Scientist: The target is NAD kinase (nadK) from Syntrophomonas wolfei subsp. wolfei: MKIILVNNRFKENTEKKAQEIAGQLSALNVEVIIDNGLDEPYAGTVDFIMVLGGDGTMLRAARRYGQRAIPVLGVNMGTVGFLSNIEINELAEYLPLILREEYSLEARMMLEVAVFQQQSLLTRVFCLNELLLRSNSPRMLSFALEISGQKLEPYRGDGLIVSTTTGSTAYSLSAGGPIADPQLDAFIVTPVASHIINKRPLVVSPEREISLHLLEEREAIIGIDGQIKMDFGAENRVLIKRAPHPLLMVNLKAKPFFTSIDRSLQRQ

The starting antibody Fv, with its heavy (H:) and light (L:) chains each numbered sequentially, is: VH: QVQLVQSGAEVKKPGSSVKVSCKASGGTFSSYAIHWVRQAPGQGLEWMGVIIPILGYADYNQRFKGRVTITADESTSTAYMELSSLRSEDTAVYYCARGHTWKTSHGYFDYWGQGTLVTVSS VL: DIVMTQTPLSLSVTPGQPASISCRSSQSLLHSIGFNYLHWYLQKPGQSPQLLIYLGSNRASGVPDRFSGSGSGTDFTLKISRVEAEDVGVYYCMQALQTPLTFGQGTKLEIK

Computed backbone of the complex, before any changes:
Amino acid sequence: MKIILVNNRFKENTEKKAQEIAGQLSALNVEVIIDNGLDEPYAGTVDFIMVLGGDGTMLRAARRYGQRAIPVLGVNMGTVGFLSNIEINELAEYLPLILREEYSLEARMMLEVAVFQQQSLLTRVFCLNELLLRSNSPRMLSFALEISGQKLEPYRGDGLIVSTTTGSTAYSLSAGGPIADPQLDAFIVTPVASHIINKRPLVVSPEREISLHLLEEREAIIGIDGQIKMDFGAENRVLIKRAPHPLLMVNLKAKPFFTSIDRSLQRQ
Amino acid sequence: QVQLVQSGAEVKKPGSSVKVSCKASGGTFSSYAIHWVRQAPGQGLEWMGVIIPILGYADYNQRFKGRVTITADESTSTAYMELSSLRSEDTAVYYCARGHTWKTSHGYFDYWGQGTLVTVSS
Amino acid sequence: DIVMTQTPLSLSVTPGQPASISCRSSQSLLHSIGFNYLHWYLQKPGQSPQLLIYLGSNRASGVPDRFSGSGSGTDFTLKISRVEAEDVGVYYCMQALQTPLTFGQGTKLEIK
Repeated sequence: MKIILVNNRFKENTEKKAQEIAGQLSALNVEVIIDNGLDEPYAGTVDFIMVLGGDGTMLRAARRYGQRAIPVLGVNMGTVGFLSNIEINELAEYLPLILREEYSLEARMMLEVAVFQQQSLLTRVFCLNELLLRSNSPRMLSFALEISGQKLEPYRGDGLIVSTTTGSTAYSLSAGGPIADPQLDAFIVTPVASHIINKRPLVVSPEREISLHLLEEREAIIGIDGQIKMDFGAENRVLIKRAPHPLLMVNLKAKPFFTSIDRSLQRQ
Repeated sequence: QVQLVQSGAEVKKPGSSVKVSCKASGGTFSSYAIHWVRQAPGQGLEWMGVIIPILGYADYNQRFKGRVTITADESTSTAYMELSSLRSEDTAVYYCARGHTWKTSHGYFDYWGQGTLVTVSS
Repeated sequence: DIVMTQTPLSLSVTPGQPASISCRSSQSLLHSIGFNYLHWYLQKPGQSPQLLIYLGSNRASGVPDRFSGSGSGTDFTLKISRVEAEDVGVYYCMQALQTPLTFGQGTKLEIK
């Protein structure tokens, strides 16, 4: 059995804890790979991913490994979020279940984001929460949104968020989008400071393709999960689809989404 | 409480097809493998194949390859097994069973359907 | 395919007496992390199979403690310390190490 431990290199306690856990697993004849974000993602076959940290560490793990159909367990290290399942002090209790594969999985939709320069693919990335298109200057953007080839009336404002249901509690919420049940597959399209009164958030079928491009020469940025930034200009277009594979989140301990909303939002 | 309820008995002619349903209730459907096992009269158990609904992945016993198709509908929590080109030797009770895991292997079957008798006769 | 061989194929036991069923696999069922992917089922007359023992030696929920599983690698044993009338049926071992999953031939247990 081979397990990846994902931690955050900027939090010294998580690195020490990851090595302690790796030692415990090795004593049980489990091979352990530590991913602290410094090296390239591990490319070999693995059976399980354990994320030590908060929602930000989970977002990085999802982008690195989410398309590989590997179970991912969120282990909270102090700050309660939406993506952890167990606490670090409970790990010893649940470890036998992990090794026996006695857990359930919850699928979380991911986005596939393809950025083009003219007709050429520039980059492809996956994300768990959202793509943000925003202005990189004091000026508003004028941009086009197409949904499965259907052109909407032009947008004007600070930008646009295309979110998964998992991402509904992140930037989309702050911009006025709804809280969505993460068990649903959908896009949530939320305008950011729109000057067009009738531009409300949209909930869109996951089978749709979403396309964005600028209608004027402006400096813009594409943000991914609040952690990756890319320049975006009038020569660019972005295409957003449901990713081929969902993130497979491990469920060891019942964590009711709706009864925990207020507590989780206050702690982020 | 998890329950697996299968469709009713069927009588079929050689060369036709049968599709047996298995509806799950009382638990999570998509994250557990659904296996199909058959038992000819007076015979032992024979594994036919498995579907993993959360992945949309199915795997089959090579003995049945080309004749068996296993599918799942997550919206109705129902798995299906279709066996084509029926022969008299396909007369059996067909069971669905839930594995404790999402994998095609390693699973123990903690819940079983009641079985569906399929009789193939001219 | 992993071949599973059960012995005996039939067993007649006086109530209150012990019973023992052997299951042998054509290759080791022991995983490197120490688990044996062997499971035992009981099919009572006219019923669906039901899980008795998983991973070689663990009793399923609701299974009486008179049932026990032992063995490792290629040789496994199911024991019933005191046979009761409700234990009548056919016992199957199953390997789950790899697909296709395969069963033993079954052991029919009867009461004398």

Colleague: Every structure here, and every gain, loss or lack of effect, is a computational estimate rather than a measurement.

Scientist: How's predicted binding affected by H:G56D with H:Y57T?

Colleague: It isn't, really. These neighbours in CDR-H2 make no lasting contact with the target before or after. Adding an acid and trading an aromatic ring for a small polar side chain presumably matter little because neither position engages the target. The starting design remains the running best.

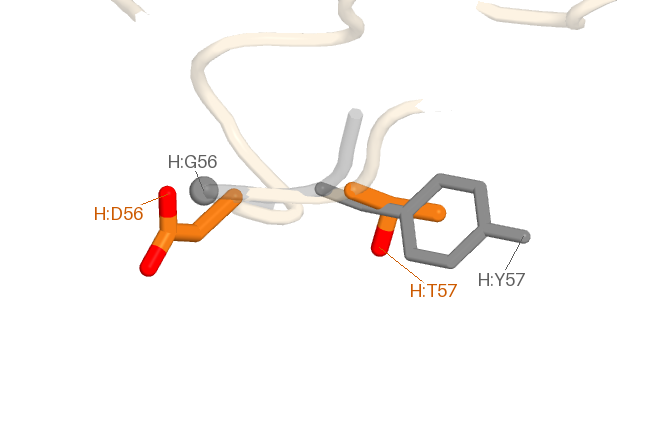
H:G56D and H:Y57T, with old side chains gray and new ones orange; target residues, blue in these close-ups, are too distant to appear here. Here and below, any dashes link polar atoms that lie close in one sampled model; the discussion ignores those that don't recur across predictions.

Scientist: Is H:Y57T with H:H106Q expected to be affinity-enhancing or affinity-reducing?

Colleague: Expected to be strongly reducing. H:His106 in CDR-H3 hydrogen-bonds to the target's Glu101 in the running best, whereas this variant cannot be placed reliably on the target. Since H:Y57T is tolerated in the previous variant, losing the histidine is the likelier cause. Glutamine can also donate a hydrogen bond, but perhaps not with the ring's geometry. Neither change is kept.

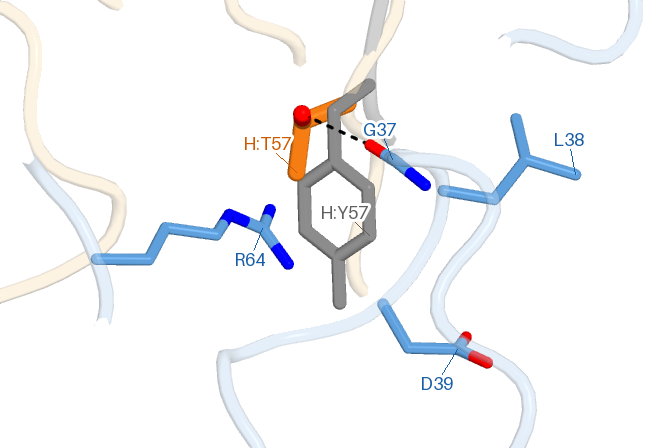
H:Y57T, with the old binder overlaid on the new pose and target residues Gly37, Leu38, Asp39 and Arg64 drawn.

Scientist: How would you characterise the impact of H:Y57T with L:N58E on the bound state?

Colleague: The bound state is predicted to be stabilised. Neither position holds a steady contact before or after, so direct contacts don't explain it. L:Glu58 in CDR-L2 does put a negative charge near the target's Arg100, and longer-range attraction is plausible, though this variant doesn't separate the changes. Both go into the new running best.

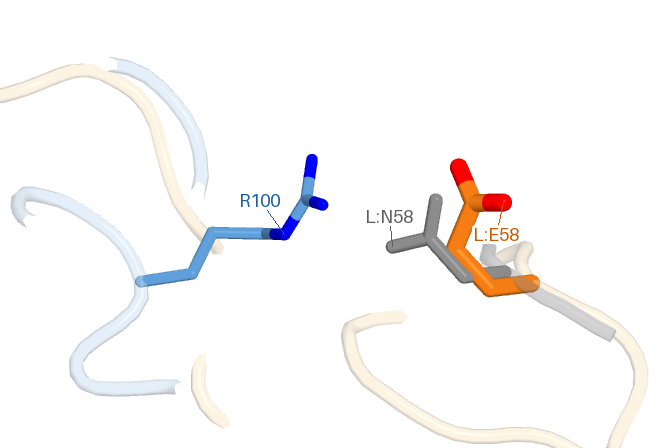
L:N58E and the target's Arg100.

Scientist: What's the binding outcome of H:S31N with the reversion L:E58N?

Colleague: A predicted reduction. H:Ser31 in CDR-H1 lies against Ser104 and Leu105 on a target strand. Asparagine keeps those contacts and adds a hydrogen bond to that leucine's backbone, while the reversion removes the charge near the target's Arg100. Either change could be responsible, and an extra hydrogen bond evidently doesn't guarantee a better variant. Both are dropped.

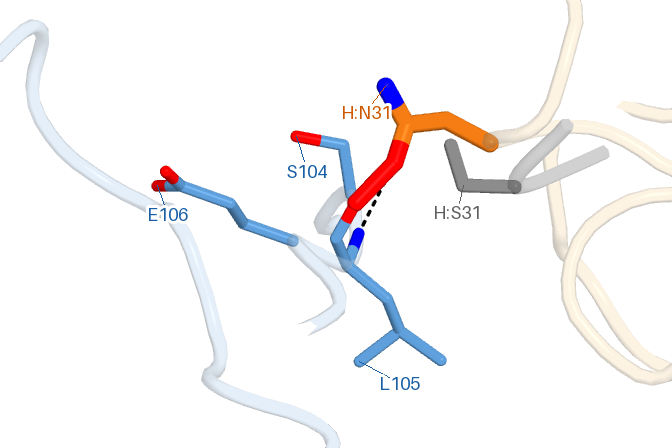
H:S31N beside the target's Ser104, Leu105 and Glu106.

Scientist: How's predicted binding affected by H:S31V alone?

Colleague: Negatively, and by a lot. Valine still touches the target's Leu105 but loses Ser104. H:Ile54 also leaves the target's Leu105, Ala107 and Leu248, instead meeting Pro246 and forming a backbone hydrogen bond with His245, while L:Glu58 comes against the target's Arg100. The branched, nonpolar valine seems to fit poorly where serine sits, shifting the binder off a hydrophobic patch. The running best keeps serine.

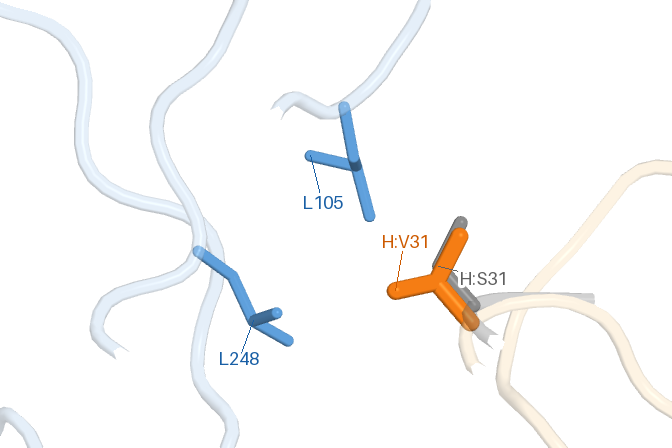
H:S31V, with the old binder overlaid on the new pose and the target's Leu105 and Leu248 drawn.

Scientist: Is H:W102Y with L:E58N expected to enhance affinity or reduce it?

Colleague: Probably to reduce it, though that prediction is uncertain. H:Trp102 in CDR-H3 rests against the target's Pro71 and Leu105. Tyrosine keeps both and also reaches the target's Tyr103. Its smaller ring may cover this nonpolar surface less well, but the reversion could equally account for any loss. Neither is carried forward.

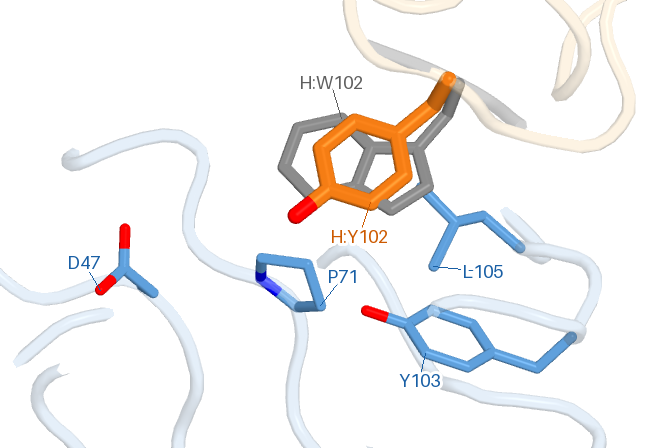
H:W102Y among the target's Asp47, Pro71, Tyr103 and Leu105.

Scientist: What do H:H35S and L:E58N do to the bound state?

Colleague: The modelled bound state is destabilised. Neither H:His35 in CDR-H1 nor its serine replacement engages the target steadily, and the same holds for the light-chain position, so contacts offer no explanation. A smaller side chain might support the binding loops less well, or the missing charge might be the whole cause. The running best stands.

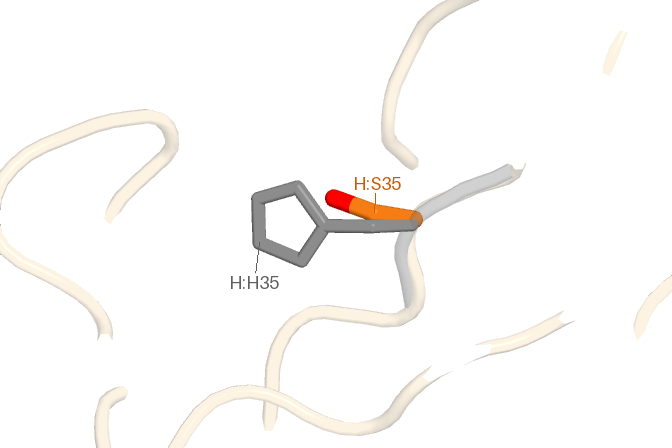
H:H35S, with no target residue near enough to draw.

Scientist: What's the binding outcome of H:L55M with L:E58N?

Colleague: A computed reduction. H:Leu55 in CDR-H2 touches the target's Leu248, and so does the more flexible methionine. Every variant so far that restores L:Asn58 looks worse or probably worse, which suggests a shared cost and leaves methionine's own effect unresolved. Neither change is adopted.

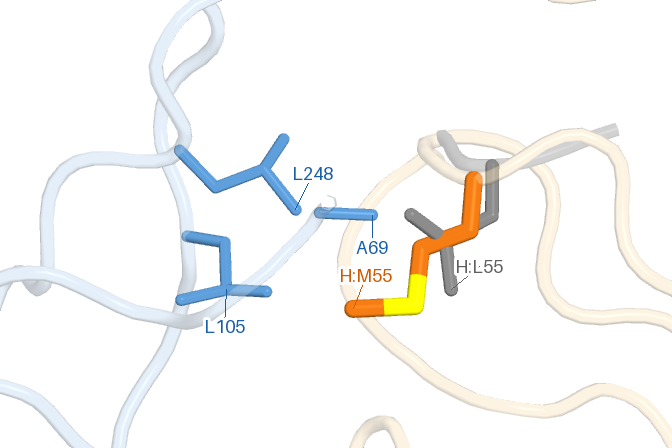
H:L55M near the target's Ala69, Leu105 and Leu248.

Scientist: How's predicted binding affected by L:H31R, L:L55F and L:E58D together?

Colleague: Positively. L:Asp58 forms a salt bridge with the target's Arg100, where the longer glutamate has no steady contact. L:Phe55, also in CDR-L2, lies against that arginine as leucine does, but offers an aromatic face, which can suit a positively charged group. In CDR-L1, L:Arg31 only grazes the target's Met1, like the histidine it replaces. Elsewhere, H:Thr101 gains a hydrogen bond to the backbone of the target's Glu101. Better chemistry around the target arginine is a reasonable explanation, although no change is isolated. All three enter the running best.

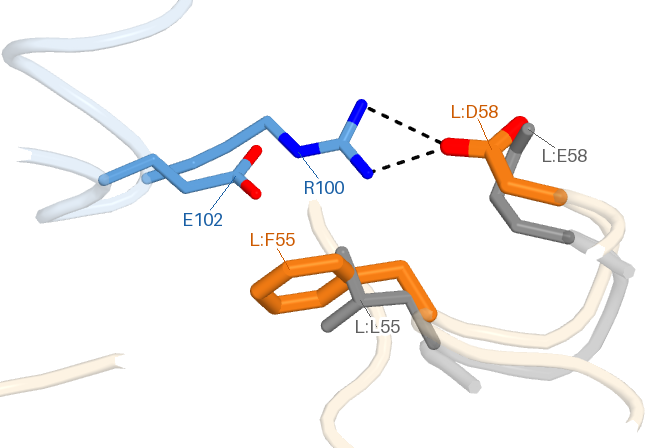
L:L55F and L:E58D with the target's Arg100 and Glu102.

Scientist: Is L:Q98Y expected to be affinity-enhancing or affinity-reducing?

Colleague: Expected to be neither. This CDR-L3 position makes no persistent target contact as glutamine or tyrosine, so the ring apparently finds nothing to rest against. Glutamine stays.

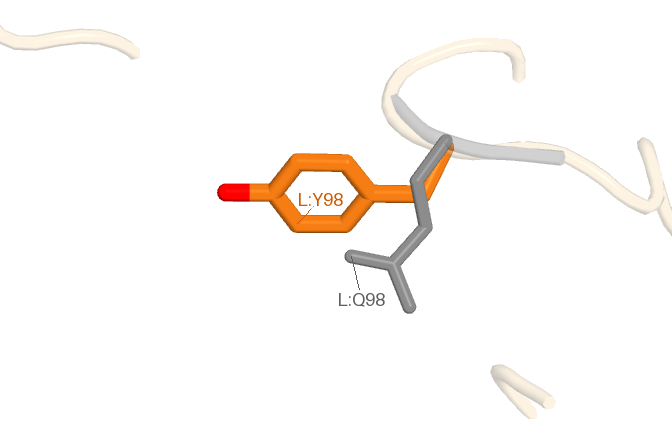
L:Q98Y, with no target residue within drawing distance.

Scientist: How would you characterise the impact of H:S30R, L:S32D and L:F35L on the bound state?

Colleague: It is predicted to be slightly stabilised. H:Arg30 in CDR-H1 just brushes the target's Ala107, where serine has no steady contact. In CDR-L1, L:Asp32 retains the backbone hydrogen bond to the target's Asn29, and L:Leu35 keeps the phenylalanine's contact with the target's Arg100 but loses Leu99. Meanwhile H:Lys103 gains a salt bridge with the target's Asp47, and H:Thr101 loses its backbone hydrogen bond. That mixed exchange fits a small gain, which can't be assigned to any one change. This variant becomes the running best.

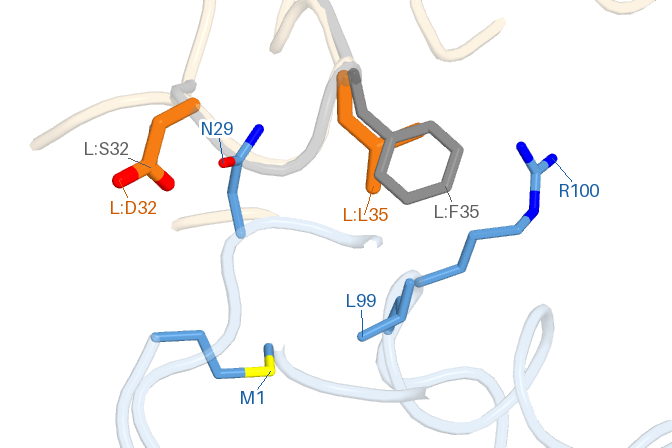
L:F35L and L:S32D with the target's Met1, Asn29, Leu99 and Arg100.

Scientist: What's the binding outcome of H:R30K?

Colleague: No meaningful shift is predicted. Lysine preserves the positive charge and the glancing contact with the target's Ala107. H:Ile54 picks up the target's Glu106 and L:Arg31 forms a salt bridge with its Asp47, without evident benefit. Arginine is retained.

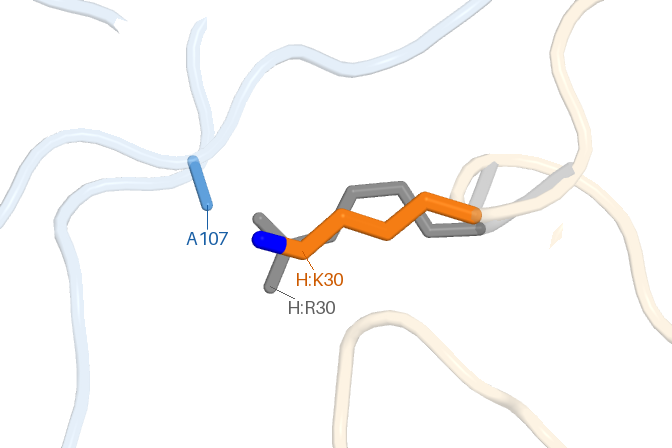
H:R30K beside the target's Ala107.

Scientist: How's predicted binding affected by H:T57R?

Colleague: Hardly at all. Neither threonine nor arginine settles against the target from this CDR-H2 position. Elsewhere L:Ile33 gains contact with the target's Leu99 and H:Ile54 with its Glu106, while H:Lys103 loses the bridge to its Asp47. These may offset each other, and the running best is unchanged.

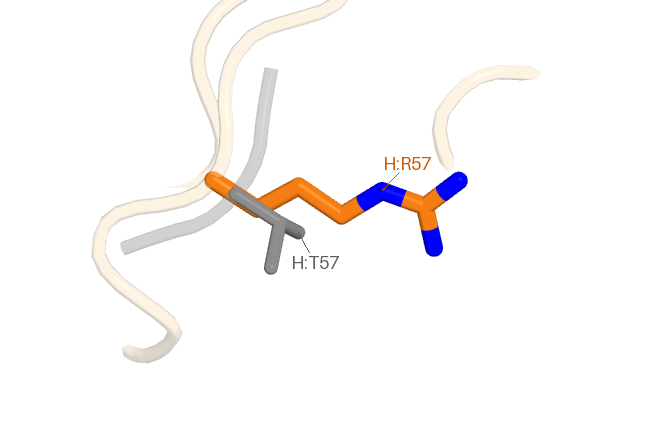
H:T57R, with no target residue close enough to show.

Scientist: Are H:V50G, H:G56S and H:T57R together expected to enhance affinity or reduce it?

Colleague: Expected to do neither. None of these CDR-H2 positions has a lasting target contact in either form. H:Leu55 gains the target's Ala69, and L:Arg31 settles against its Met1 and pairs with its Asp47. H:Lys103 gives up its own bridge to that aspartate and its close packing with the target's Glu101. The contacts seem to be redistributed without net gain, and none of the changes is kept.

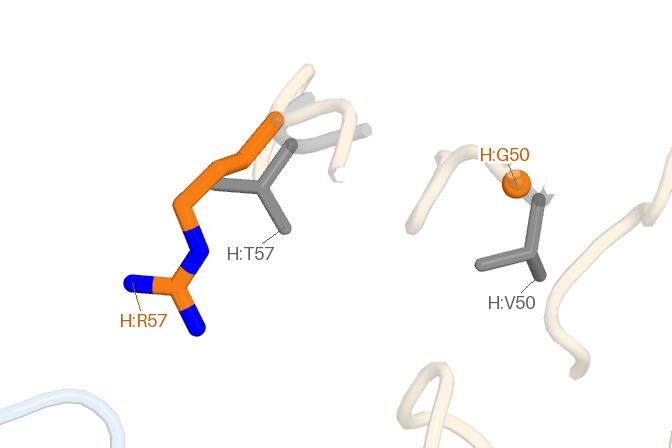
H:V50G and H:T57R, with no target residue near enough to appear.

Scientist: Which design is best overall?

Colleague: The one carrying H:S30R, H:Y57T, L:H31R, L:S32D, L:F35L, L:L55F and L:N58D. It is predicted to bind far better than the start, with a confidently modelled interface. Its sequence is: VH: QVQLVQSGAEVKKPGSSVKVSCKASGGTFRSYAIHWVRQAPGQGLEWMGVIIPILGTADYNQRFKGRVTITADESTSTAYMELSSLRSEDTAVYYCARGHTWKTSHGYFDYWGQGTLVTVSS VL: DIVMTQTPLSLSVTPGQPASISCRSSQSLLRDIGLNYLHWYLQKPGQSPQLLIYFGSDRASGVPDRFSGSGSGTDFTLKISRVEAEDVGVYYCMQALQTPLTFGQGTKLEIK

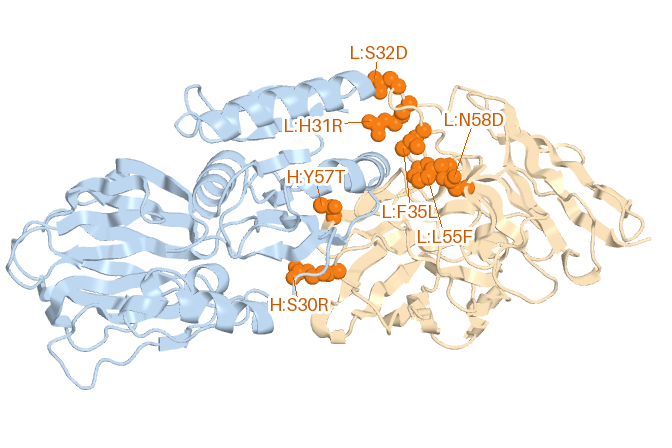
The whole final complex, with the target pale blue, the binder pale orange and side chains that differ from the start as orange spheres.

Scientist: So what does this target want from a binder?

Colleague: The predictions favor complementary chemistry along the target's stretch from Arg100 to Leu105. Its Arg100 is met by a short acid at L:Asp58, an aromatic ring at L:Phe55 and a nonpolar side chain at L:Leu35, while H:His100 hydrogen-bonds to its backbone. The target's acids take positive or hydrogen-bonding partners from CDR-H3: H:Lys103 for Asp47 and Glu101, H:His106 for Glu101, and H:Tyr108 for Glu102.

The target's nonpolar patch takes hydrophobic side chains, with H:Trp102 on Pro71 and Leu105, and H:Ile54 on Leu105, Ala107 and Leu248. Small, polar H:Ser31 fits beside them. At the CDR-L1 edge, L:Ile33 covers the target's Met1, and L:Asp32 makes a backbone hydrogen bond to its Asn29.

The predictions argue most directly against valine in place of H:Ser31 and, from combined changes, against glutamine in place of H:His106 or a return from L:Asp58 to asparagine. They give little reason to vary H:Gly56, H:Thr57 or L:Gln98 further, as none of these holds a steady contact with the target.